# Nanobody design review: a Streptosporangium thiamine pyrophosphate-binding protein

Target sequence: MDVIAARETERTPVLAEEVFAAGYDFITGVPDSHLAGFLSGLAEHPRAADRYLPGTREDNCVALAAGAYLAGATPLVFMKSAGLGTCVDALTSLALVYRVPLVLMVSWAGHDGRDVPHHNVIGGPAPAVLDALGIPVLRCRLADPAQVAERLRAALRTARSSRIPVAVLCAPEGA

Starting nanobody, numbered sequentially along the chain: DVQLVESGGGLVQPGGSLRLSCAASESISGFFIMAWYRQGPGEQRELVAVILSNGGTIYADSVKGRFTISRDNAKNMVYLLMSNLRPEDTAVYYCNRGSRKPWGQGTQVTVSS

Predicted complex (target, then binder):
Amino acid sequence: MDVIAARETERTPVLAEEVFAAGYDFITGVPDSHLAGFLSGLAEHPRAADRYLPGTREDNCVALAAGAYLAGATPLVFMKSAGLGTCVDALTSLALVYRVPLVLMVSWAGHDGRDVPHHNVIGGPAPAVLDALGIPVLRCRLADPAQVAERLRAALRTARSSRIPVAVLCAPEGA
Amino acid sequence: DVQLVESGGGLVQPGGSLRLSCAASESISGFFIMAWYRQGPGEQRELVAVILSNGGTIYADSVKGRFTISRDNAKNMVYLLMSNLRPEDTAVYYCNRGSRKPWGQGTQVTVSS
């Protein structure tokens, strides 16, 4: 067995492992092809057996996660950026009424796959929607799982300290 | 793998009540999430209720105030008490540890006027 194969094996579940290590214990969201690597690792992770509930509608997943927080869990919600439109009402209610420290992991599908990082910021409507809702945004690239993991840890700290939702907006490959 | 067997479904009139049972083949005390789902004719399976190991509960808006999920760790049972049933509650109901495949057989609830 060569060194490359061993290192790939050691890194295979890295993002899913980092999510649980950061303290997320209730994972929900609508599966998206841009998140396939993360979701595959999550599906194989021992702790996902009873901590991962995929849904079919993004707004329902946000509501479920809010309920999970109120019930004593630490939720993570994943979705594609197009799903944010269905969540506006739920996210507005979370900010105004309950101040839920909810973290959203958003794959930025509307970006068109440009590979220059500063151009990725302007590509689609997702940043404008989140800004209008008062939701802080941390950015990362899905091609860099370590960066995604670091952003998810930072987002949780920010959400808890500020008692507001926080989004991690993940640019797709080639961004 | 834990086996989960749903029971307690049946035919009931609108406004009626049923209690669904989910029997687990092994201890559920260590399971963080137990849940009930349902699937109506031609519909996708949807989450109905969740109970966490700490006793916290979460309900779909459509059933909030009418359904109660509970767990009895000593008996390895999860229950769904359904009250004030409506025709739109007609579905096959499934119990699950989180959202794991394979799904059980489910139990049919039919609410007919």
């Amino acid at each position: 067995m060569d060194v490359i194969a061993a290192r790939e094996t050691e890194r295979t579940p890295v993002l899913a492992e980092e999510v649980f290590a950061a303290g997320y214990d209730f994972i929900t969201g609508v599966p998206d092809s841009h998140l396939a690597g993360f979701l595959s690792g999550l599906a194989e992770h021992p702790r996902a057996a009873d901590r991962y509930l995929p849904g079919t509608r993004e707004d329902n997943c946000v509501a479920l996660a809010a309920g999970a927080y109120l019930a004593g869990a630490t939720p993570l919600v994943f979705m594609k950026s197009a799903g944010l439109g269905t969540c506006v009402d739920a996210l507005t209610s979370l900010a105004l009424v309950y101040r839920v420290p909810l973290v959203l992991m958003v794959s930025w599908a509307g970006h068109d796959g440009r590979d220059v990082p500063h151009h990725n910021v302007i590509g689609g409507p997702a940043p404008a929607v989140l800004d209008a809702l008062g939701i802080p945004v941390l950015r990362c690239r899905l091609a860099d799982p370590a960066q995604v993991a670091e952003r998810l840890r930072a987002a949780l700290r920010t959400a808890r300290s500020s008692r507001i939702p926080v989004a991690v907006l993940c640019a797709p490959e080639g961004a | 793998d834990v086996q989960l067997v749903e029971s307690g479904g049946g035919l009931v009139q609108p406004g009626g009540s049923l209690r669904l049972s989910c029997a687990a083949s092994e201890s559920i005390s260590g399971f963080f999430i137990m849940a009930w789902y349902r699937q109506g004719p031609g519909e996708q399976r949807e989450l109905v209720a969740v109970i966490l190991s700490n006793g916290g509960t979460i309900y779909a808006d459509s059933v909030k105030g009418r359904f109660t999920i509970s767990r009895d760790n000593a008996k390895n049972m999860v229950y769904l008490l359904m009250s004030n049933l409506r025709p739109e509650d007609t579905a096959v109901y499934y119990c699950n540890r989180g959202s794991r495949k394979p799904w059980g057989q489910g139990t049919q609830v039919t609410v007919s006027s």

Every structure here is computed, and every statement about binding is inferred from those structures rather than measured.

## CDR2 and the target's L64–A71 helix

The first candidate is N54G/I58L, both in CDR2. Binder N54 hydrogen-bonds to the backbone of target A71, and binder I58 packs against target F26, L64, G67 and A68. On this prediction, the pair would make binding weaker, so the starting design remains the current lead. G54 only grazes A71, while L58 lies against target N60 and L64. The lost hydrogen bond or the displaced packing could be responsible.

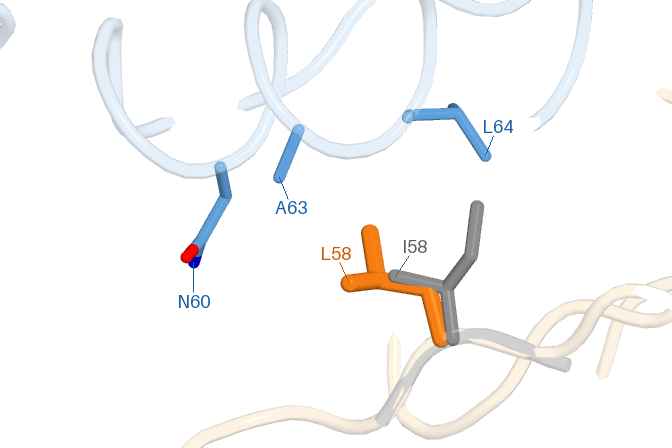
I58L near target N60, A63 and L64, with the old binder overlaid on the new pose, the old side chain gray, the new one orange and target residues blue. Each close-up shows one of several predicted models, with close polar atoms joined by dashes; the text goes by what most predictions agree on, which may be fewer bonds.

L52F/G98A changes CDR2 and CDR3. Binder L52 rests on target F26 and A71, while binder G98 skims target A49, D50, Y52 and L53. In silico, affinity improves, and this variant becomes the current lead. F52 covers target L64, G67, A68 and A71, A98 packs on target D50 and L53, and binder F32 gains contact with target F26, A68 and A71. A flat ring plausibly suits a helix face of glycine and alanine, though either mutation could supply the gain.

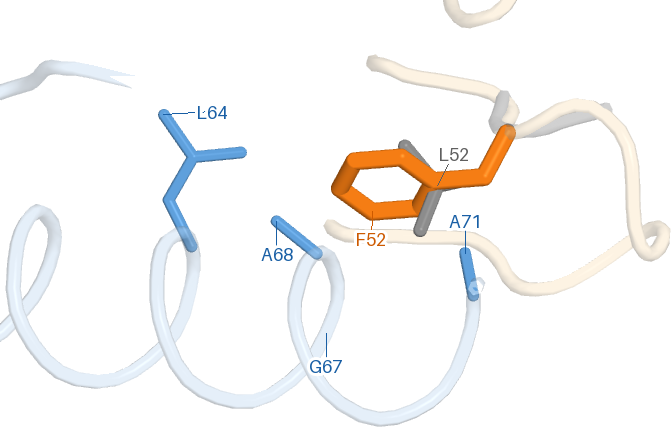
L52F against target L64, G67, A68 and A71, with the old binder overlaid on the new pose.

In I33W/N54L, binder I33 of CDR1 starts on target F26 and L53, and binder N54 on target A71. Built from the current lead, this is predicted to be a much weaker binder. No reliable pose emerges. Tryptophan may be too large for its site, but its effect cannot be separated from the leucine's.

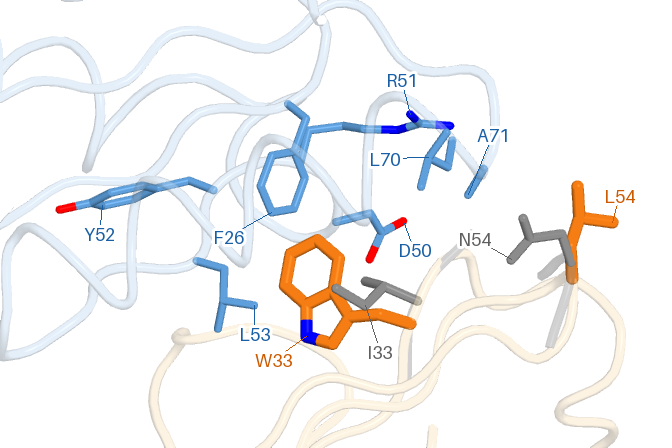
I33W/N54L with target F26, D50, L53 and A71.

F52H/I58V alters binder F52, which spans the target helix, and binder I58, which now touches target L64. The candidate falls far short of the current lead in predicted binding. Its placement is uncertain, perhaps because histidine brings polar nitrogens to a nonpolar surface, although the shorter valine may also matter.

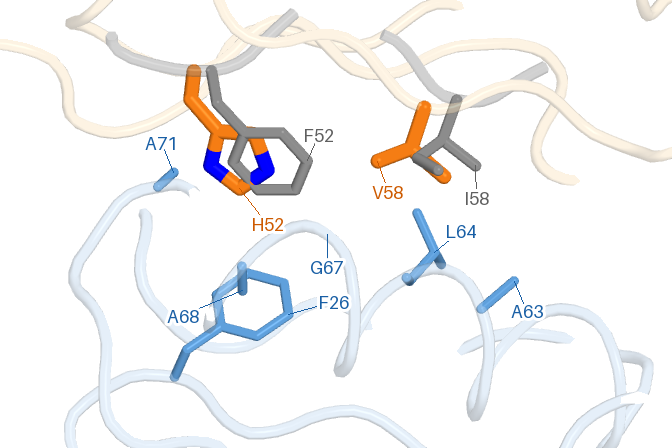
F52H/I58V with target F26, L64, G67, A68 and A71.

## Target D50 and the neighboring hydrophobic patch

R97Y replaces a CDR3 arginine that packs against target D50 and forms a salt bridge with it. On this prediction, binding would be weaker, and the mutation is dropped. Y97 hardly reaches D50, binder A98 leaves target L53, and binder R100 leaves target A49. The rigid ring probably disturbs the loop while offering the aspartate no polar contact in return.

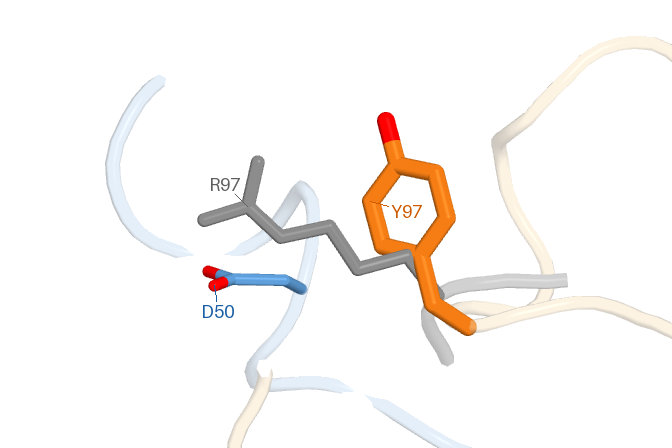
R97Y beside target D50.

F52Q exchanges the binder ring lying over target L64, G67, A68 and A71 for an amide. Computed affinity declines sharply relative to the current lead, and the complex cannot be modelled with confidence. With no other mutation involved, this suggests that a flexible, polar side chain is a poor cover for the helix.

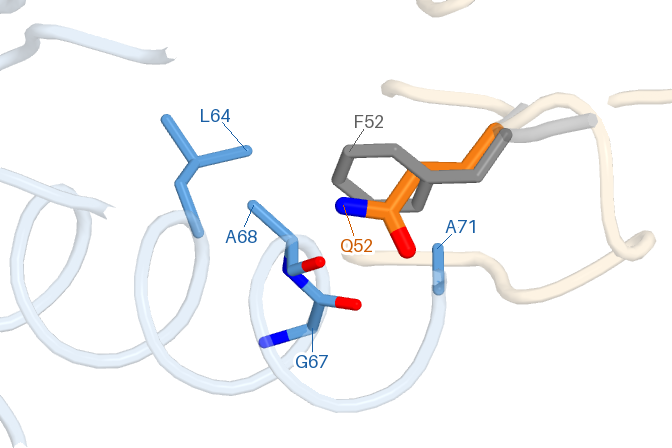
F52Q with target L64, G67, A68 and A71.

R97S puts a small hydroxyl side chain in place of the binder arginine paired with target D50. This variant is predicted to be the stronger binder and becomes the current lead. S97 hydrogen-bonds to D50, binder F31 now packs on that aspartate, and binder S99 forms a backbone-to-backbone hydrogen bond with target A49. A salt bridge from position 97 is therefore dispensable. Serine likely keeps a polar contact while letting CDR3 settle closer than arginine or tyrosine allows.

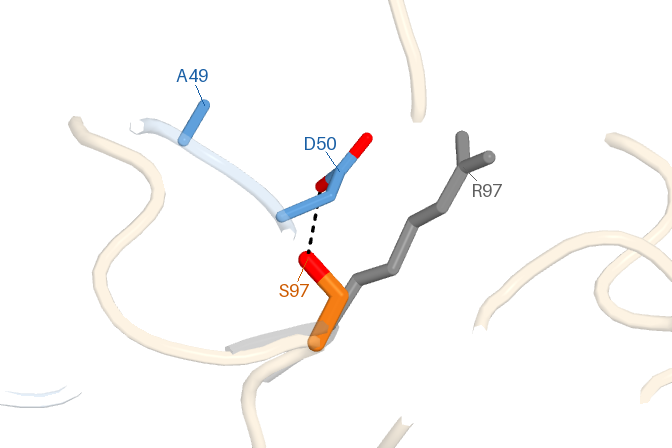
R97S beside target A49 and D50.

F52E introduces an acid where binder F52 meets target G67, A68 and A71. The binder bearing it is expected to underperform the current lead by a wide margin. There is no dependable pose to inspect, but burying a carboxylate here would probably strip it of water without providing a countercharge.

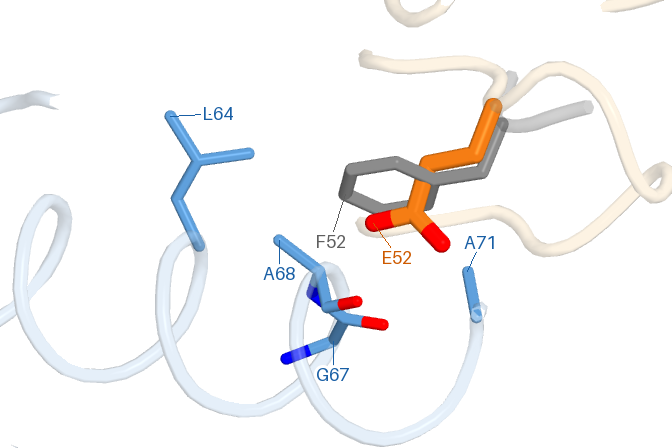
F52E with target L64, G67, A68 and A71.

F32M/V50L changes two hydrophobic binder residues. F32 in CDR1 touches target F26, R51, A68, A71 and A73, and V50 in CDR2 touches target L64. On this prediction, the pair would make binding far weaker. M32 keeps F26, R51 and A73 but loses A68 and A71, while L50 only brushes target L53 and L64. Both replacements are hydrophobic, so shape is the likely problem at one site or both.

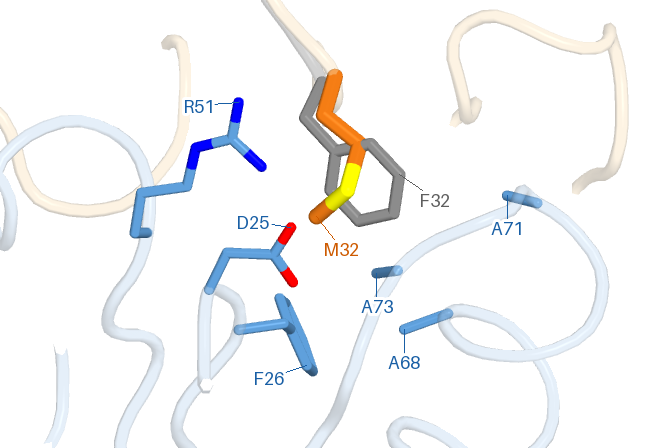
F32M with target F26, R51, A68, A71 and A73.

I33V trims a methyl group from a binder residue that packs on target F26. In silico, affinity improves, making this the current lead. V33 sits against target L53, and binder F52 gains contact with F26. The smaller side chain may give the neighboring ring room to pack more fully.

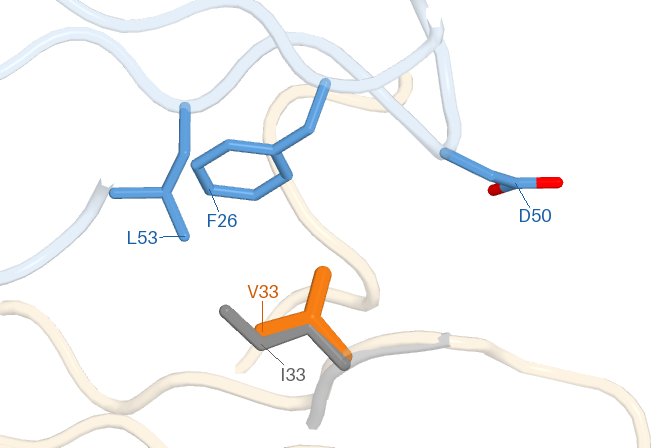
I33V with target F26, D50 and L53.

F52H is next tried alone, with binder F52 now contacting target F26 as well as G67, A68 and A71. It is predicted to bind much more weakly than the current lead, and no trustworthy pose results. Histidine thus does the damage without I58V. A ring alone seems insufficient, and phenylalanine's larger, nonpolar face is probably what counts.

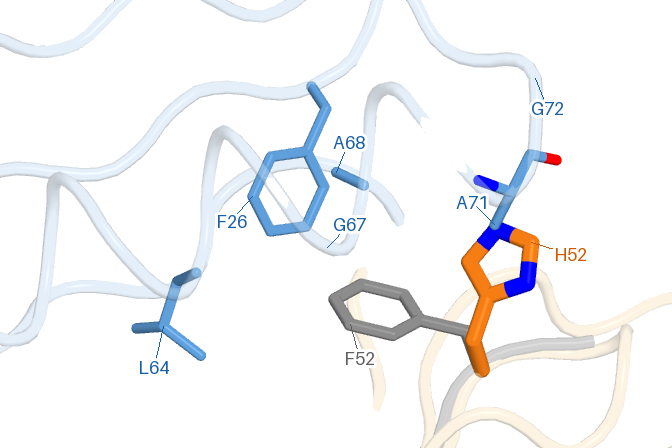
F52H laid onto the earlier design's pose, with target F26, L64, G67, A68 and A71.

## CDR3 along target A48–L53, with CDR1 and CDR2 alongside

F32D/R100F touches both parts of the interface. Binder F32 lies among target F26, R51, A68, A71 and A73. Binder R100 packs on target A49, hydrogen-bonds to it backbone to backbone, and forms a salt bridge with target D50. Modelled binding falls far below that of the current lead, with no well-defined pose. Putting a charge into a mostly nonpolar site and removing the salt bridge are both plausible causes.

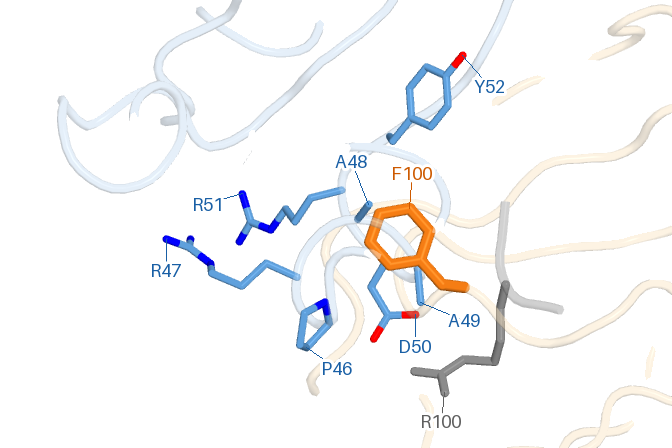
R100F laid onto the earlier design's pose, with target A48, A49, D50 and R51.

A98R places a long, positive side chain where binder A98 packs on target D50. On this prediction, binding would be far weaker. R98 lies against target A49 and makes no salt bridge with D50. Binder F31 loses D50, and target L53 trades binder V33 and L47 for binder A35 and Y37. The added bulk probably shifts the whole nanobody.

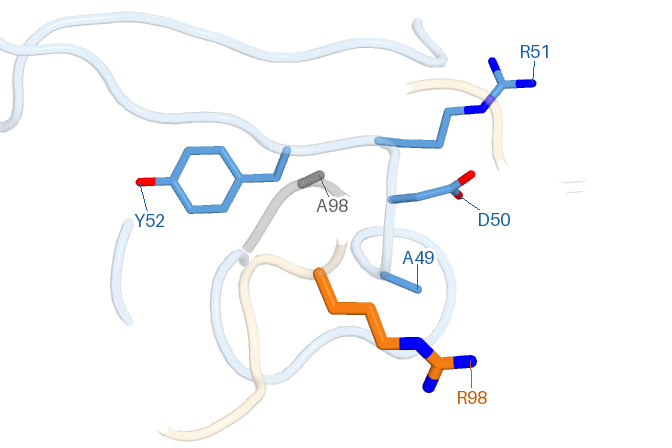
A98R with target A49, D50, R51 and Y52.

F52N substitutes a short amide for the binder ring on target F26, G67, A68 and A71. Computed affinity drops steeply from the current lead, and the binding mode is left unresolved. Like histidine, glutamine and glutamate, asparagine appears too polar for this patch.

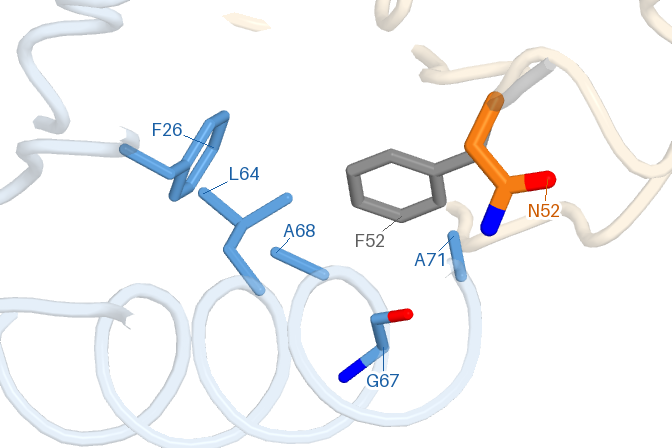
F52N laid onto the earlier design's pose, with target F26, L64, G67, A68 and A71.

A98L/R100L replaces binder A98, which rests on target D50, and binder R100, which engages target A49 and D50. The variant is predicted to be much weaker than the current lead. L98 reaches target F26, D50 and L53, but L100 scarcely meets A49. The salt bridge disappears, as do the hydrogen bonds from binder S97 to D50 and binder S99 to A49. The extra hydrophobic contact apparently cannot make up for this polar network.

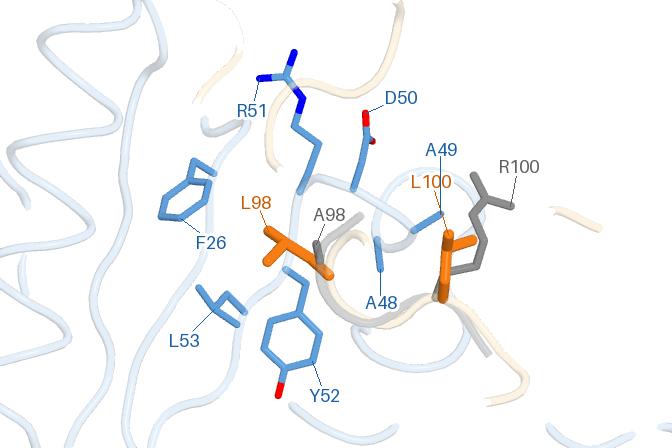
A98L/R100L with target F26, A49, D50 and L53.

F31Y/R100L adds a hydroxyl to binder F31, which packs on target D50, and removes the binder arginine that bridges to the same aspartate. The candidate underperforms the current lead in predicted binding and is not kept. Y31 barely reaches D50, and L100 moves to target A43, A48 and Y52. Binder S97 loses its hydrogen bond to D50, and binder S99 loses those to target A48 and A49. Both R100L candidates disrupt this network, suggesting that arginine anchors the loop, although the mutation is never tested alone.

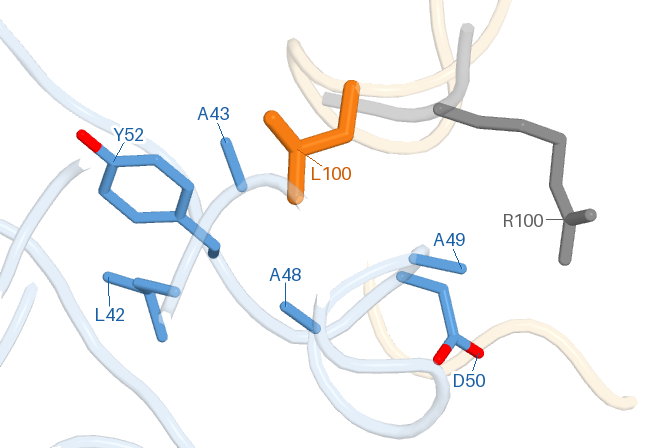
R100L with target A43, A48, A49, D50 and Y52.

## The resulting design

The best design carries I33V/L52F/R97S/G98A. It is predicted to bind far better than the starting nanobody, and its interface is modelled with confidence.

Final sequence: DVQLVESGGGLVQPGGSLRLSCAASESISGFFVMAWYRQGPGEQRELVAVIFSNGGTIYADSVKGRFTISRDNAKNMVYLLMSNLRPEDTAVYYCNSASRKPWGQGTQVTVSS

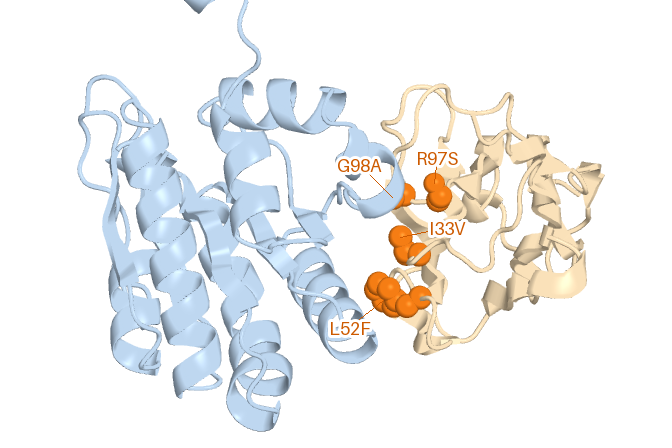
The whole final complex, with the target pale blue, the binder pale orange and side chains that differ from the start as orange spheres.

## What this target wants

The predictions favor nonpolar, well-fitting cover for target F26 and the L64–A71 helix face. Binder F52 is the clearest preference, since every polar or charged replacement fares far worse. Binder F32 shares this patch and seems best left aromatic, though it is only changed alongside other residues. Nearby, the models favor a compact valine at binder position 33 against target L53, with binder L47, V50 and I58 covering target L64.

Along target A48–D50, the predictions favor a close-lying CDR3 held by polar contacts. Binder S97 hydrogen-bonds to D50, A98 packs against it, S99 binds the adjacent target backbone, and R100 supplies the salt bridge. They argue against polarity at binder position 52, bulk at 97 or 98, and, less certainly, a hydrophobic replacement for R100.